Tuning a nanobody against a DUF5666 domain from Niastella

The site on this DUF5666 domain-containing protein from Niastella poses a problem of mixed chemistry. Its strands set small hydrophobic side chains among asparagines and threonines, and the adjoining loops add acidic groups and exposed backbone. A binder has to cover the nonpolar patches while replacing the hydrogen bonds that the polar groups would otherwise make with water. All structures and binding effects here are model predictions, and experiments might show something different.

Target sequence: MAKSAKKAKPKPKPSIKTKGETVKPQALTASSLVATEAPHSQQVNIAFTFTGGLGQATAVLFRRGVLINMQSVSNSGNINFSNVQTGDVVAVNGVCAGKAVVAINTDTVPDSPEEFTAGLIIASYLIK

Starting nanobody: EVQLVESGGGLVQAGGSLRLSCVASGIILILHQMAWYRQPPGNERDWVATIKSSKIKYADSVKGRFTVSRDNAKNTLYLQMNSLEPEDTATYYCWDFDNQIWGQGTLVTVSS

Predicted starting complex, target first:
């Protein structure tokens, strides 16, 4: 029986194209977590914790040396990247007046979390 | 609905020990990256330890004194705290990285 997974409504896709399209992202619900996303399409959360002073940081997602996405935080917060693949690199650059902790929810090399003392935050994490 | 409930906090003398528990519902805890954080009174929340798959990492300030473990049958994360110091006084929180959900916290007070 070929009850194909009901295709998501694609109207949008599209995606990924030039201007002239309208795309409506939808919030995920608990039931949409049962949808069969491919394992290689993982979501990566980078959590920044600054204590004892202010901080800011930028995370840059690279795939084979090409910038795919980039986001920043001012003070403690989270950056989320979707569609992350094994072999991607998350580069983190920032500054903190006190301690900073960089934590990534997936397996990485080197392991996270990592602690940084006041000064520069410079790190790269290979996504496994 | 995902919920994390911490317990086991209380008043303890310096040098003493406590074990904190975080009971999870709405998730299978071993499938998630979990962490302990703490918030000293009047200060920011600070990282304590993380368990990812089977790897555990600790903040430098607690290495050798604190131990994380899991009981998968009870869907519970533990933090064993030994050689407690007054600087360990804080509300301790359980964190699920994957859902970005905090527990309600349990207060630990370490007196000299």
């Amino acid at each position: 029986m070929a009850k194909s997974a009901k295709k998501a409504k694609p109207k949008p896709k599209p995606s990924i194209k030039t201007k002239g399209e309208t795309v409506k992202p939808q919030a995920l619900t608990a039931s949409s977590l049962v949808a069969t996303e491919a394992p290689h399409s993982q979501q990566v959360n980078i959590a920044f914790t600054f204590t004892g002073g202010l901080g800011q940081a930028t995370a840059v997602l690279f795939r084979r040396g090409v910038l795919i996405n980039m986001q920043s935080v001012s003070n403690s917060g989270n950056i989320n990247f979707s569609n992350v693949q094994t072999g991607d690199v998350v580069a983190v650059n920032g500054v903190c007046a006190g301690k900073a902790v960089v934590a990534i929810n997936t397996d990485t090399v080197p392991d996270s979390p990592e602690e940084f003392t006041a000064g520069l935050i410079i790190a790269s994490y290979l996504i496994k | 609905e995902v919920q994390l409930v911490e317990s086991g906090g209380g008043l303890v003398q310096a040098g003493g020990s406590l074990r904190l528990s975080c009971v999870a519902s709405g998730i299978i805890l071993i499938l998630h990256q979990m962490a302990w954080y703490r918030q000293p009174p009047g200060n920011e929340r600070d990282w304590v330890a993380t368990i990812k798959s089977s790897k555990i990492k600790y903040a430098d300030s607690v290495k050798g004194r604190f131990t994380v473990s899991r009981d998968n049958a009870k869907n519970t994360l533990y933090l064993q705290m030994n050689s407690l110091e007054p600087e360990d006084t804080a509300t301790y929180y359980c964190w699920d990285f994957d859902n970005q959900i905090w527990g309600q916290g349990t207060l630990v007070t370490v007196s000299s």

Residues are numbered sequentially along each chain, not by an antibody scheme. Every swap was made in the binder, on the best design so far.

Trial 1. S53G removed a CDR2 side chain that only grazed the target's Asp107. Introduced into the binder, it gave a predicted affinity that was essentially conserved. Gly53 made no steady contact, and the serine had probably contributed little. The starting design was kept.

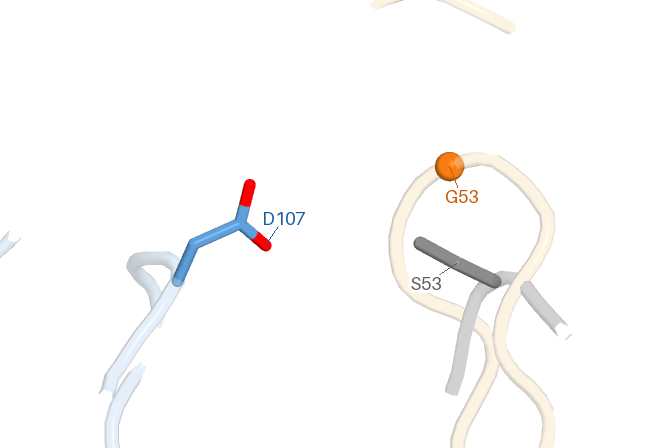
S53G near the target's Asp107, with the old side chain in gray, the new one in orange and target residues in blue. Here and below, any dashes link polar atoms that lie close in one sampled model; only those that persist from model to model count as bonds in the text.

Trial 2. W95N replaced a bulky CDR3 tryptophan that just brushed the target's Asn78. The predicted affinity conferred by W95N exceeded that of the starting design. Asn95 had no steady contact, but the pose shifted: the binder's Phe97 added packing against the target's Asn45, Ala47 and Ile104, while its Gln100 lost a hydrogen bond to Asn80. Removing the large ring may have let CDR3 settle against the strands. W95N was carried forward.

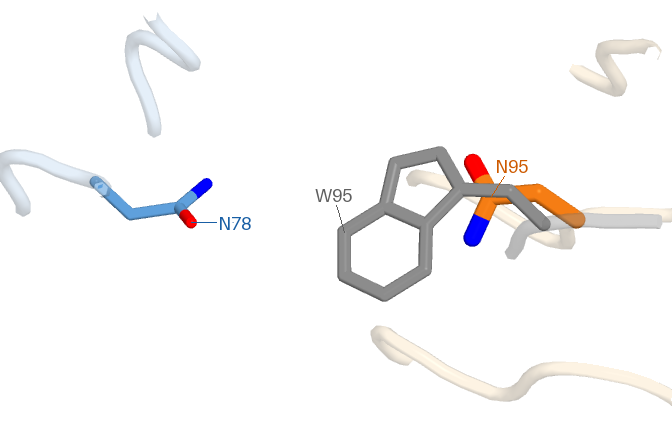
W95N beside the target's Asn78.

Trial 3. K52L/K57H changed two CDR2 lysines. Lys52 had hydrogen-bonded to the target's Ser112 and the backbone of Ile104 and Thr106; Lys57 had bonded to the backbone of Asp111 and Pro113 and rested against that proline. With the pair, predicted binding weakened sharply, and no reliable pose emerged. Leucine has no side-chain donor and histidine is shorter and mostly neutral, but the damage could not be divided between them. Both were discarded.

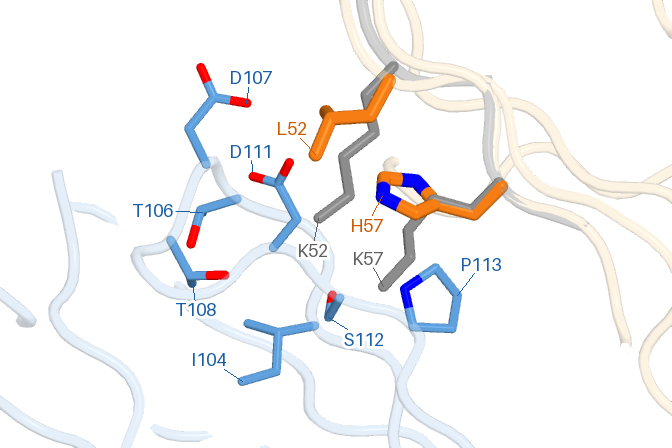
K52L/K57H with the target's Ile104, Thr106, Asp111, Ser112 and Pro113.

Trial 4. K57M altered only the lysine that lay against the target's Pro113 and bonded to the Asp111 and Pro113 backbone. The variant's predicted engagement with the target faded badly, and it could not be placed with confidence. Methionine keeps a long, flexible chain but lacks the ammonium tip, which suggested that the charge or its hydrogen bonds mattered. Lys57 stayed.

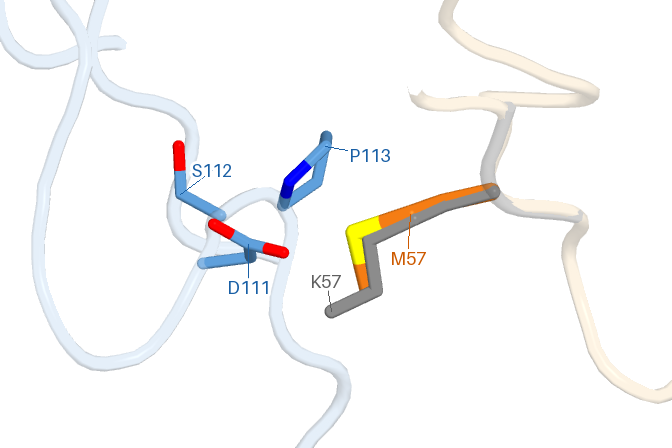
K57M with the target's Asp111, Ser112 and Pro113.

Trial 5. D98Y put an aromatic ring in place of a CDR3 aspartate that was by now only lightly touching the target's Asn105. The swap left predicted affinity severely compromised and was dropped. Tyr98 did pack against Asn105, so the contacts did not explain the loss. A large ring may simply have been a poor fit at this polar spot.

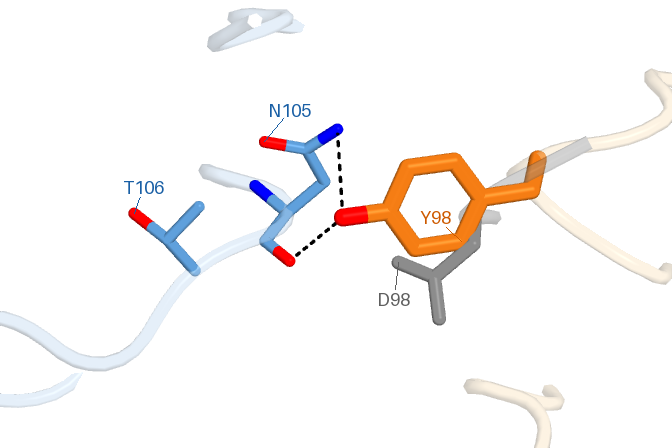
D98Y beside the target's Asn105 and Thr106.

Trial 6. K52Y replaced the lysine that bonded to the target's Ser112 and the Ile104 and Thr106 backbone. The predicted affinity it conferred trailed far behind that of the best design so far, with no dependable pose. A stiff ring with one hydroxyl probably could not stand in for a flexible, positively charged donor among several oxygen atoms. The swap was set aside.

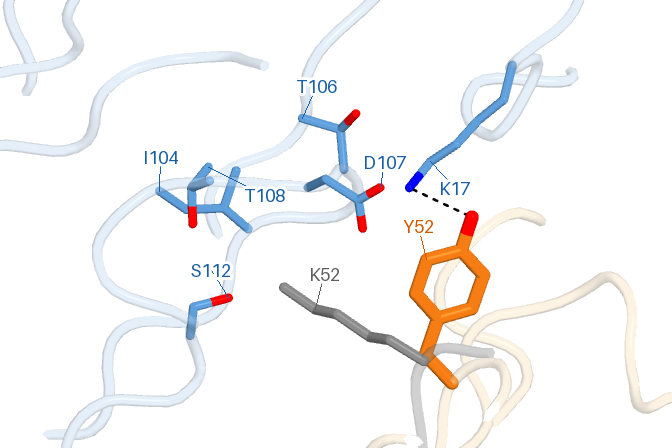
K52Y with the target's Ile104, Thr106, Asp107 and Ser112.

Trial 7. T50S/Q100Y trimmed a CDR2 threonine that rested on the target's Pro113 and enlarged a CDR3 glutamine that skimmed Asn45 and Asn78. With these swaps, modelled binding weakened greatly. Ser50 still met Pro113 and Tyr100 packed against Asn45, but the pose moved, pulling the binder's Gln33 off Asn105 and its Phe97 off Asn45 and Ala47. That lost packing was a plausible cause, though either swap could have triggered it. Neither was kept.

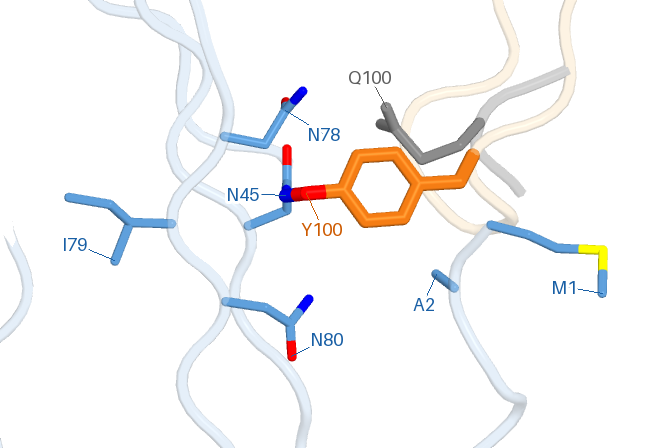
Q100Y with the target's Asn45, Asn78 and Asn80.

Trial 8. K52S/F97V shortened two well-connected side chains. Lys52 had bonded to the target's Ile104, Thr106 and Ser112, and Phe97 had covered Asn45, Ala47, Ala103, Ile104 and Asn105. The variant's predicted engagement fell steeply, and its placement was uncertain. Both replacements may have been too short to reach the old partners, although the trial isolated neither. The pair was rejected.

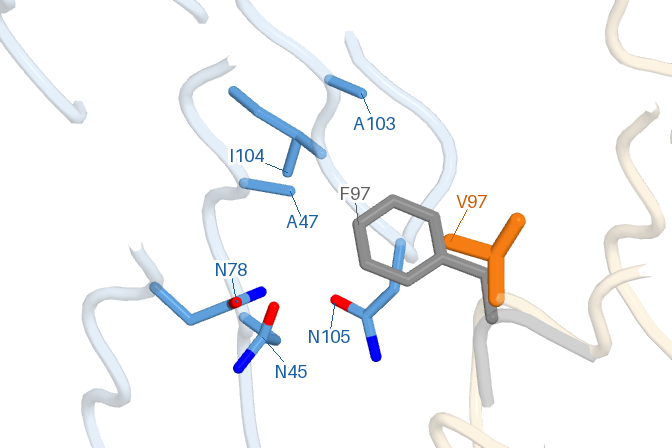
F97V with the target's Asn45, Ala47, Ala103, Ile104 and Asn105.

Trial 9. Q33S/F97N changed a CDR1 glutamine that leaned on the target's Asn105, together with the phenylalanine spanning the patch around Ala47 and Ala103. Introduced together, they gave a predicted affinity that was heavily compromised, without a trustworthy pose. Two smaller side chains may have left the area near Asn105 underfilled, but their separate effects were unknown. Neither was carried forward.

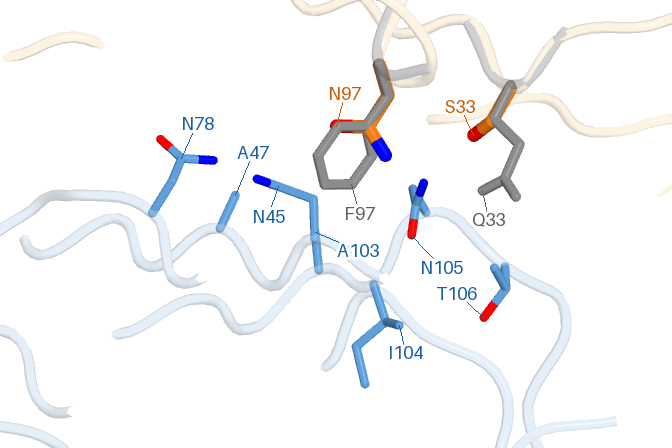
Q33S/F97N with the target's Asn45, Ala47, Ala103 and Asn105.

Trial 10. K52R/D98N exchanged the lysine bonded to the target's Ile104, Thr106 and Ser112 for arginine, and neutralized the aspartate at the edge of Asn105. The predicted affinity conferred by the pair surpassed that of the best design so far. Arg52 packed against Thr106, formed a salt bridge with Asp107 and bonded to the Ser112 backbone, while Asn98 had no steady contact. In the binder's framework, Glu44 gained a hydrogen bond to the Gly52 backbone, and Arg45 and Asp46 gained bonds to Thr51. Arginine's longer reach and the removal of a negative charge could each have helped. Both swaps were kept.

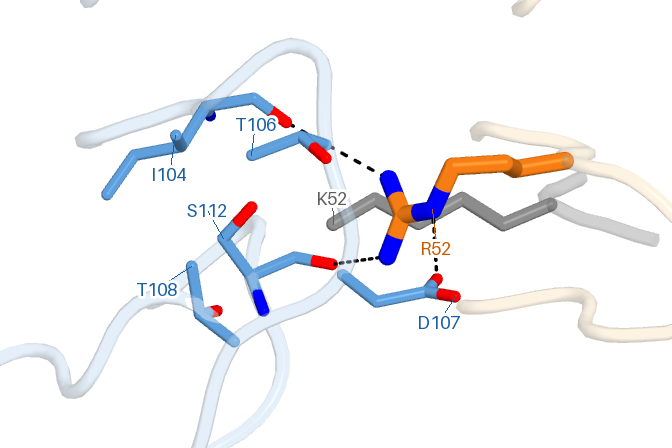
K52R with the target's Thr106, Asp107 and Ser112.

Trial 11. F97L put a smaller hydrophobic group in place of the ring lying across the target's Asn45, Ala47, Ala103, Ile104 and Asn105. With F97L, predicted binding weakened drastically, and no convincing pose was found. Hydrophobicity alone was apparently not enough; branched leucine may have lacked the reach or shape to span this patch. The swap was discarded.

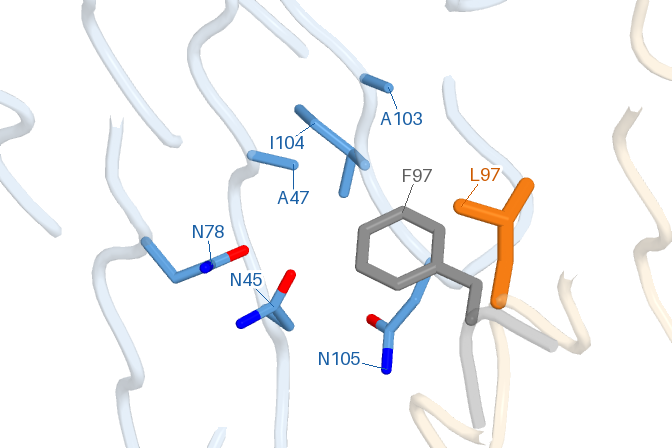
F97L with the target's Asn45, Ala47, Ala103 and Asn105.

Trial 12. K55W/F97Y replaced a CDR2 lysine that formed a salt bridge with the target's Asp111, and added a hydroxyl to the ring over Ala47 and Ala103. The variant's modelled engagement dropped a long way, leaving its pose unresolved. Losing the salt bridge, crowding by tryptophan or a badly placed hydroxyl could each have been responsible. Neither swap was retained.

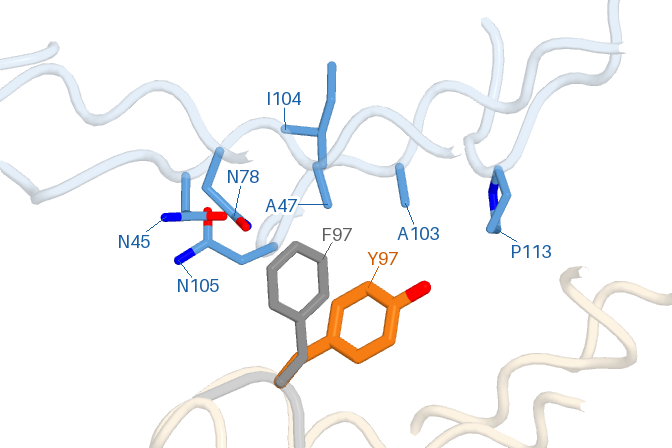
F97Y with the target's Asn45, Ala47, Ala103 and Asn105.

Trial 13. F97Q substituted a flexible amide for the ring that packed against the target's Asn45, Ala47, Ala103, Ile104 and Asn105. It gave a predicted affinity that was improved. Gln97 still packed against Ala47, Ala103 and Asn105, and it hydrogen-bonded to Asn45 and to the backbone of Asn45 and Ala103. Elsewhere, the binder's Tyr37 met Thr49, Arg52 bonded to the Thr106 backbone and Asn98 bonded to Asn105, though Lys57 lost its bond to Asp111. Glutamine seemed to combine enough reach to cover the patch with polar bonding that leucine could not offer; asparagine, tried only in a pair, is one carbon shorter. F97Q was carried forward.

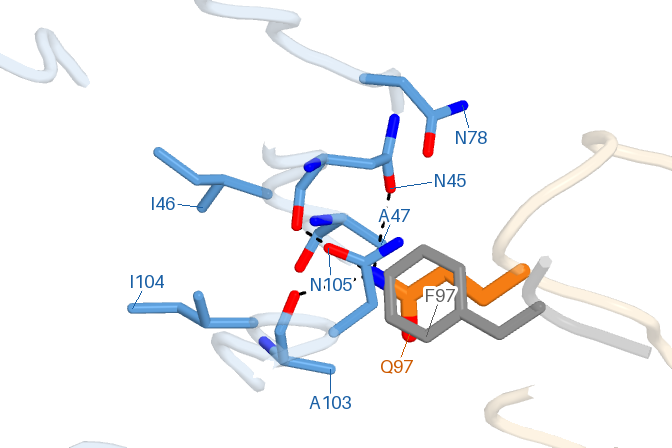
F97Q with the target's Asn45, Ala47, Ala103 and Asn105.

Trial 14. K57L replaced the lysine that still lay against the target's Pro113 and bonded to its backbone. The predicted affinity it conferred fell well short of that of the best design so far. Leu57 kept the packing but not the bond, and the pose shifted, breaking the framework's hydrogen bonds to the target's Thr51 and Gly52. As with methionine, a nonpolar chain seemed unable to hold the binder in position. Lys57 was retained.

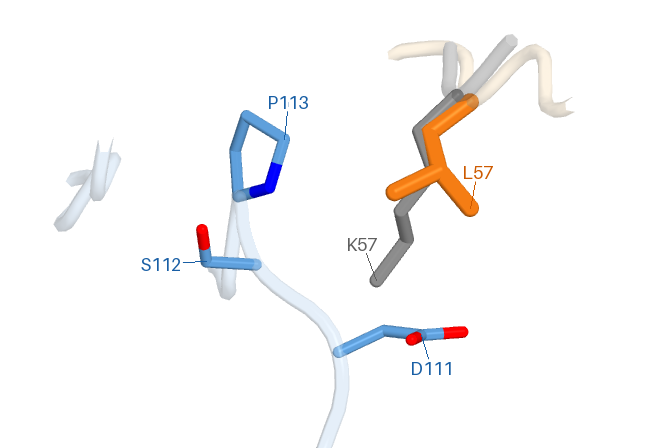
K57L with the target's Asp111, Ser112 and Pro113.

Trial 15. Q33S, now tried alone, shortened a glutamine that bonded to the target's Ile104 backbone and leaned on Asn105. With Q33S, predicted binding held roughly steady. Ser33 still touched Asn105, and in a shifted pose the binder's Arg52 traded its Thr106 backbone bond for one to Ile104. Such rearrangements may have offset the loss. This also hinted that F97N had been the costlier swap in trial 9, although the background differed. Gln33 stayed.

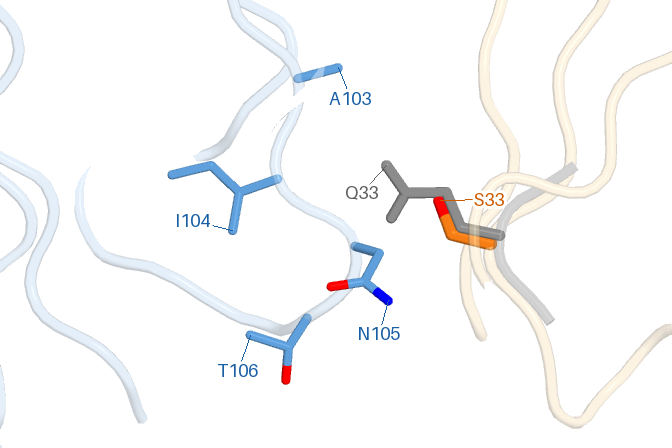
Q33S with the target's Ile104, Asn105 and Thr106.

Trial 16. R52D reversed the charge of the arginine that paired with the target's Asp107 and bonded to the Thr106 backbone. The variant's predicted engagement collapsed, and no credible pose remained. A short carboxylate cannot donate to backbone carbonyls and would probably repel Asp107. That fitted the whole series here, in which only lysine and arginine had fared well. Arg52 was kept.

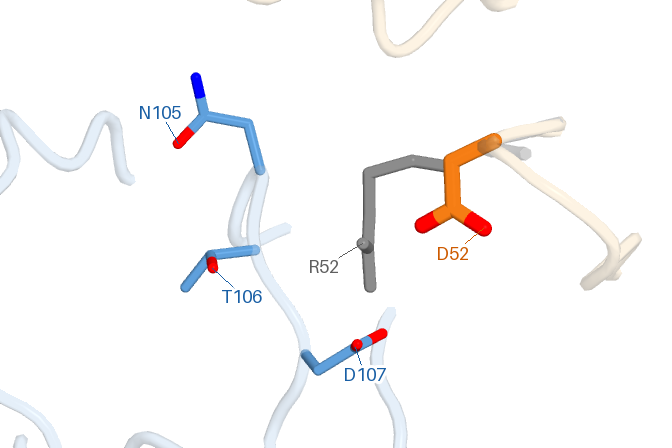
R52D with the target's Asn105, Thr106 and Asp107.

Trial 17. S53G was tried again, with the serine now making no steady target contact. Predicted affinity was once more about conserved. Gly53 also stayed clear of the target, while the binder's Gln97 gained packing against Asn45 and its Gln100 lost a hydrogen bond there. Position 53 appeared peripheral, and the swap was not adopted.

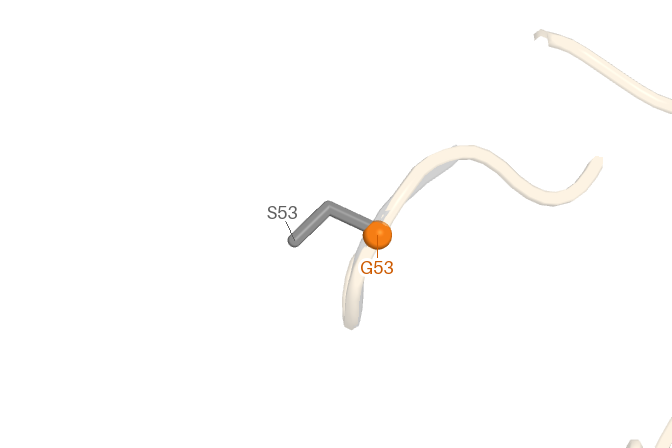
Close-up of S53G, with no target residue near enough to be drawn.

Trial 18. M34I changed a CDR1 methionine that had no lasting contact with the target. The predicted affinity it conferred roughly equalled that of the best design so far. Ile34 made no steady contact either, and the binder's Gln97 and Gln100 showed the same exchange at Asn45 as in the previous trial. This position usually faces the nanobody core, where either hydrophobic residue might fit. Met34 stayed.

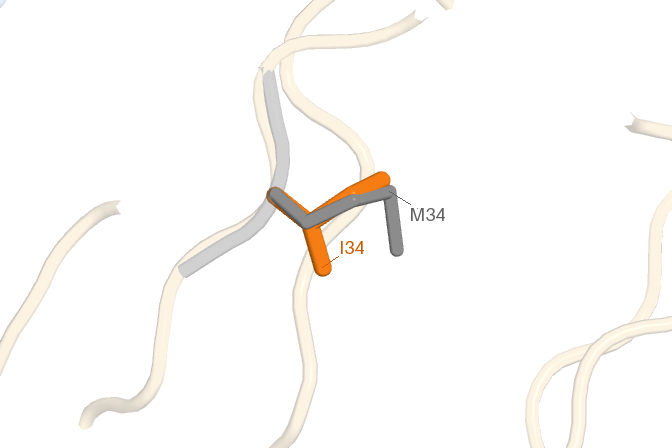
Close-up of M34I, with no target residue near enough to be drawn.

The best design overall came from trial 13 and carried K52R/W95N/F97Q/D98N. It was predicted to bind far better than the starting nanobody, with a confidently modelled interface.

Final sequence: EVQLVESGGGLVQAGGSLRLSCVASGIILILHQMAWYRQPPGNERDWVATIRSSKIKYADSVKGRFTVSRDNAKNTLYLQMNSLEPEDTATYYCNDQNNQIWGQGTLVTVSS

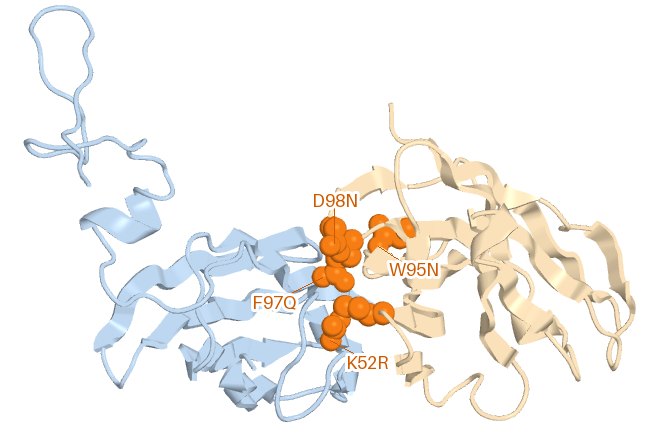
The final complex, with the target in pale blue, the binder in pale orange and the side chains that differ from the start as orange spheres.

The predictions favored long, positively charged donors in CDR2, facing the target's acidic loops: arginine or lysine at binder position 52 near Thr106 and Asp107, and lysine at 57 on the Pro113 backbone. Lys55 paired with Asp107 and Asp111, though it was never changed alone. In CDR3, they favored glutamine at 97, which both packed and hydrogen-bonded across the target's Asn45, Ala47 and Ala103, with phenylalanine the runner-up. Small amides suited 95 and 98, the latter adopted only alongside Arg52.

The untested framework completed the interface, with binder residues 44 to 46 at the target's Thr51, Gly52 and Lys99, and Trp47 over Val101, Pro113 and Glu115. Binder positions 33, 34 and 53 tolerated the swaps tried. The predictions argued against an aromatic or acidic residue at 52, a nonpolar one at 57, leucine at 97 and tyrosine at 98. Overall, they favored side chains that could reach the target's polar groups and bond to them over added hydrophobic bulk.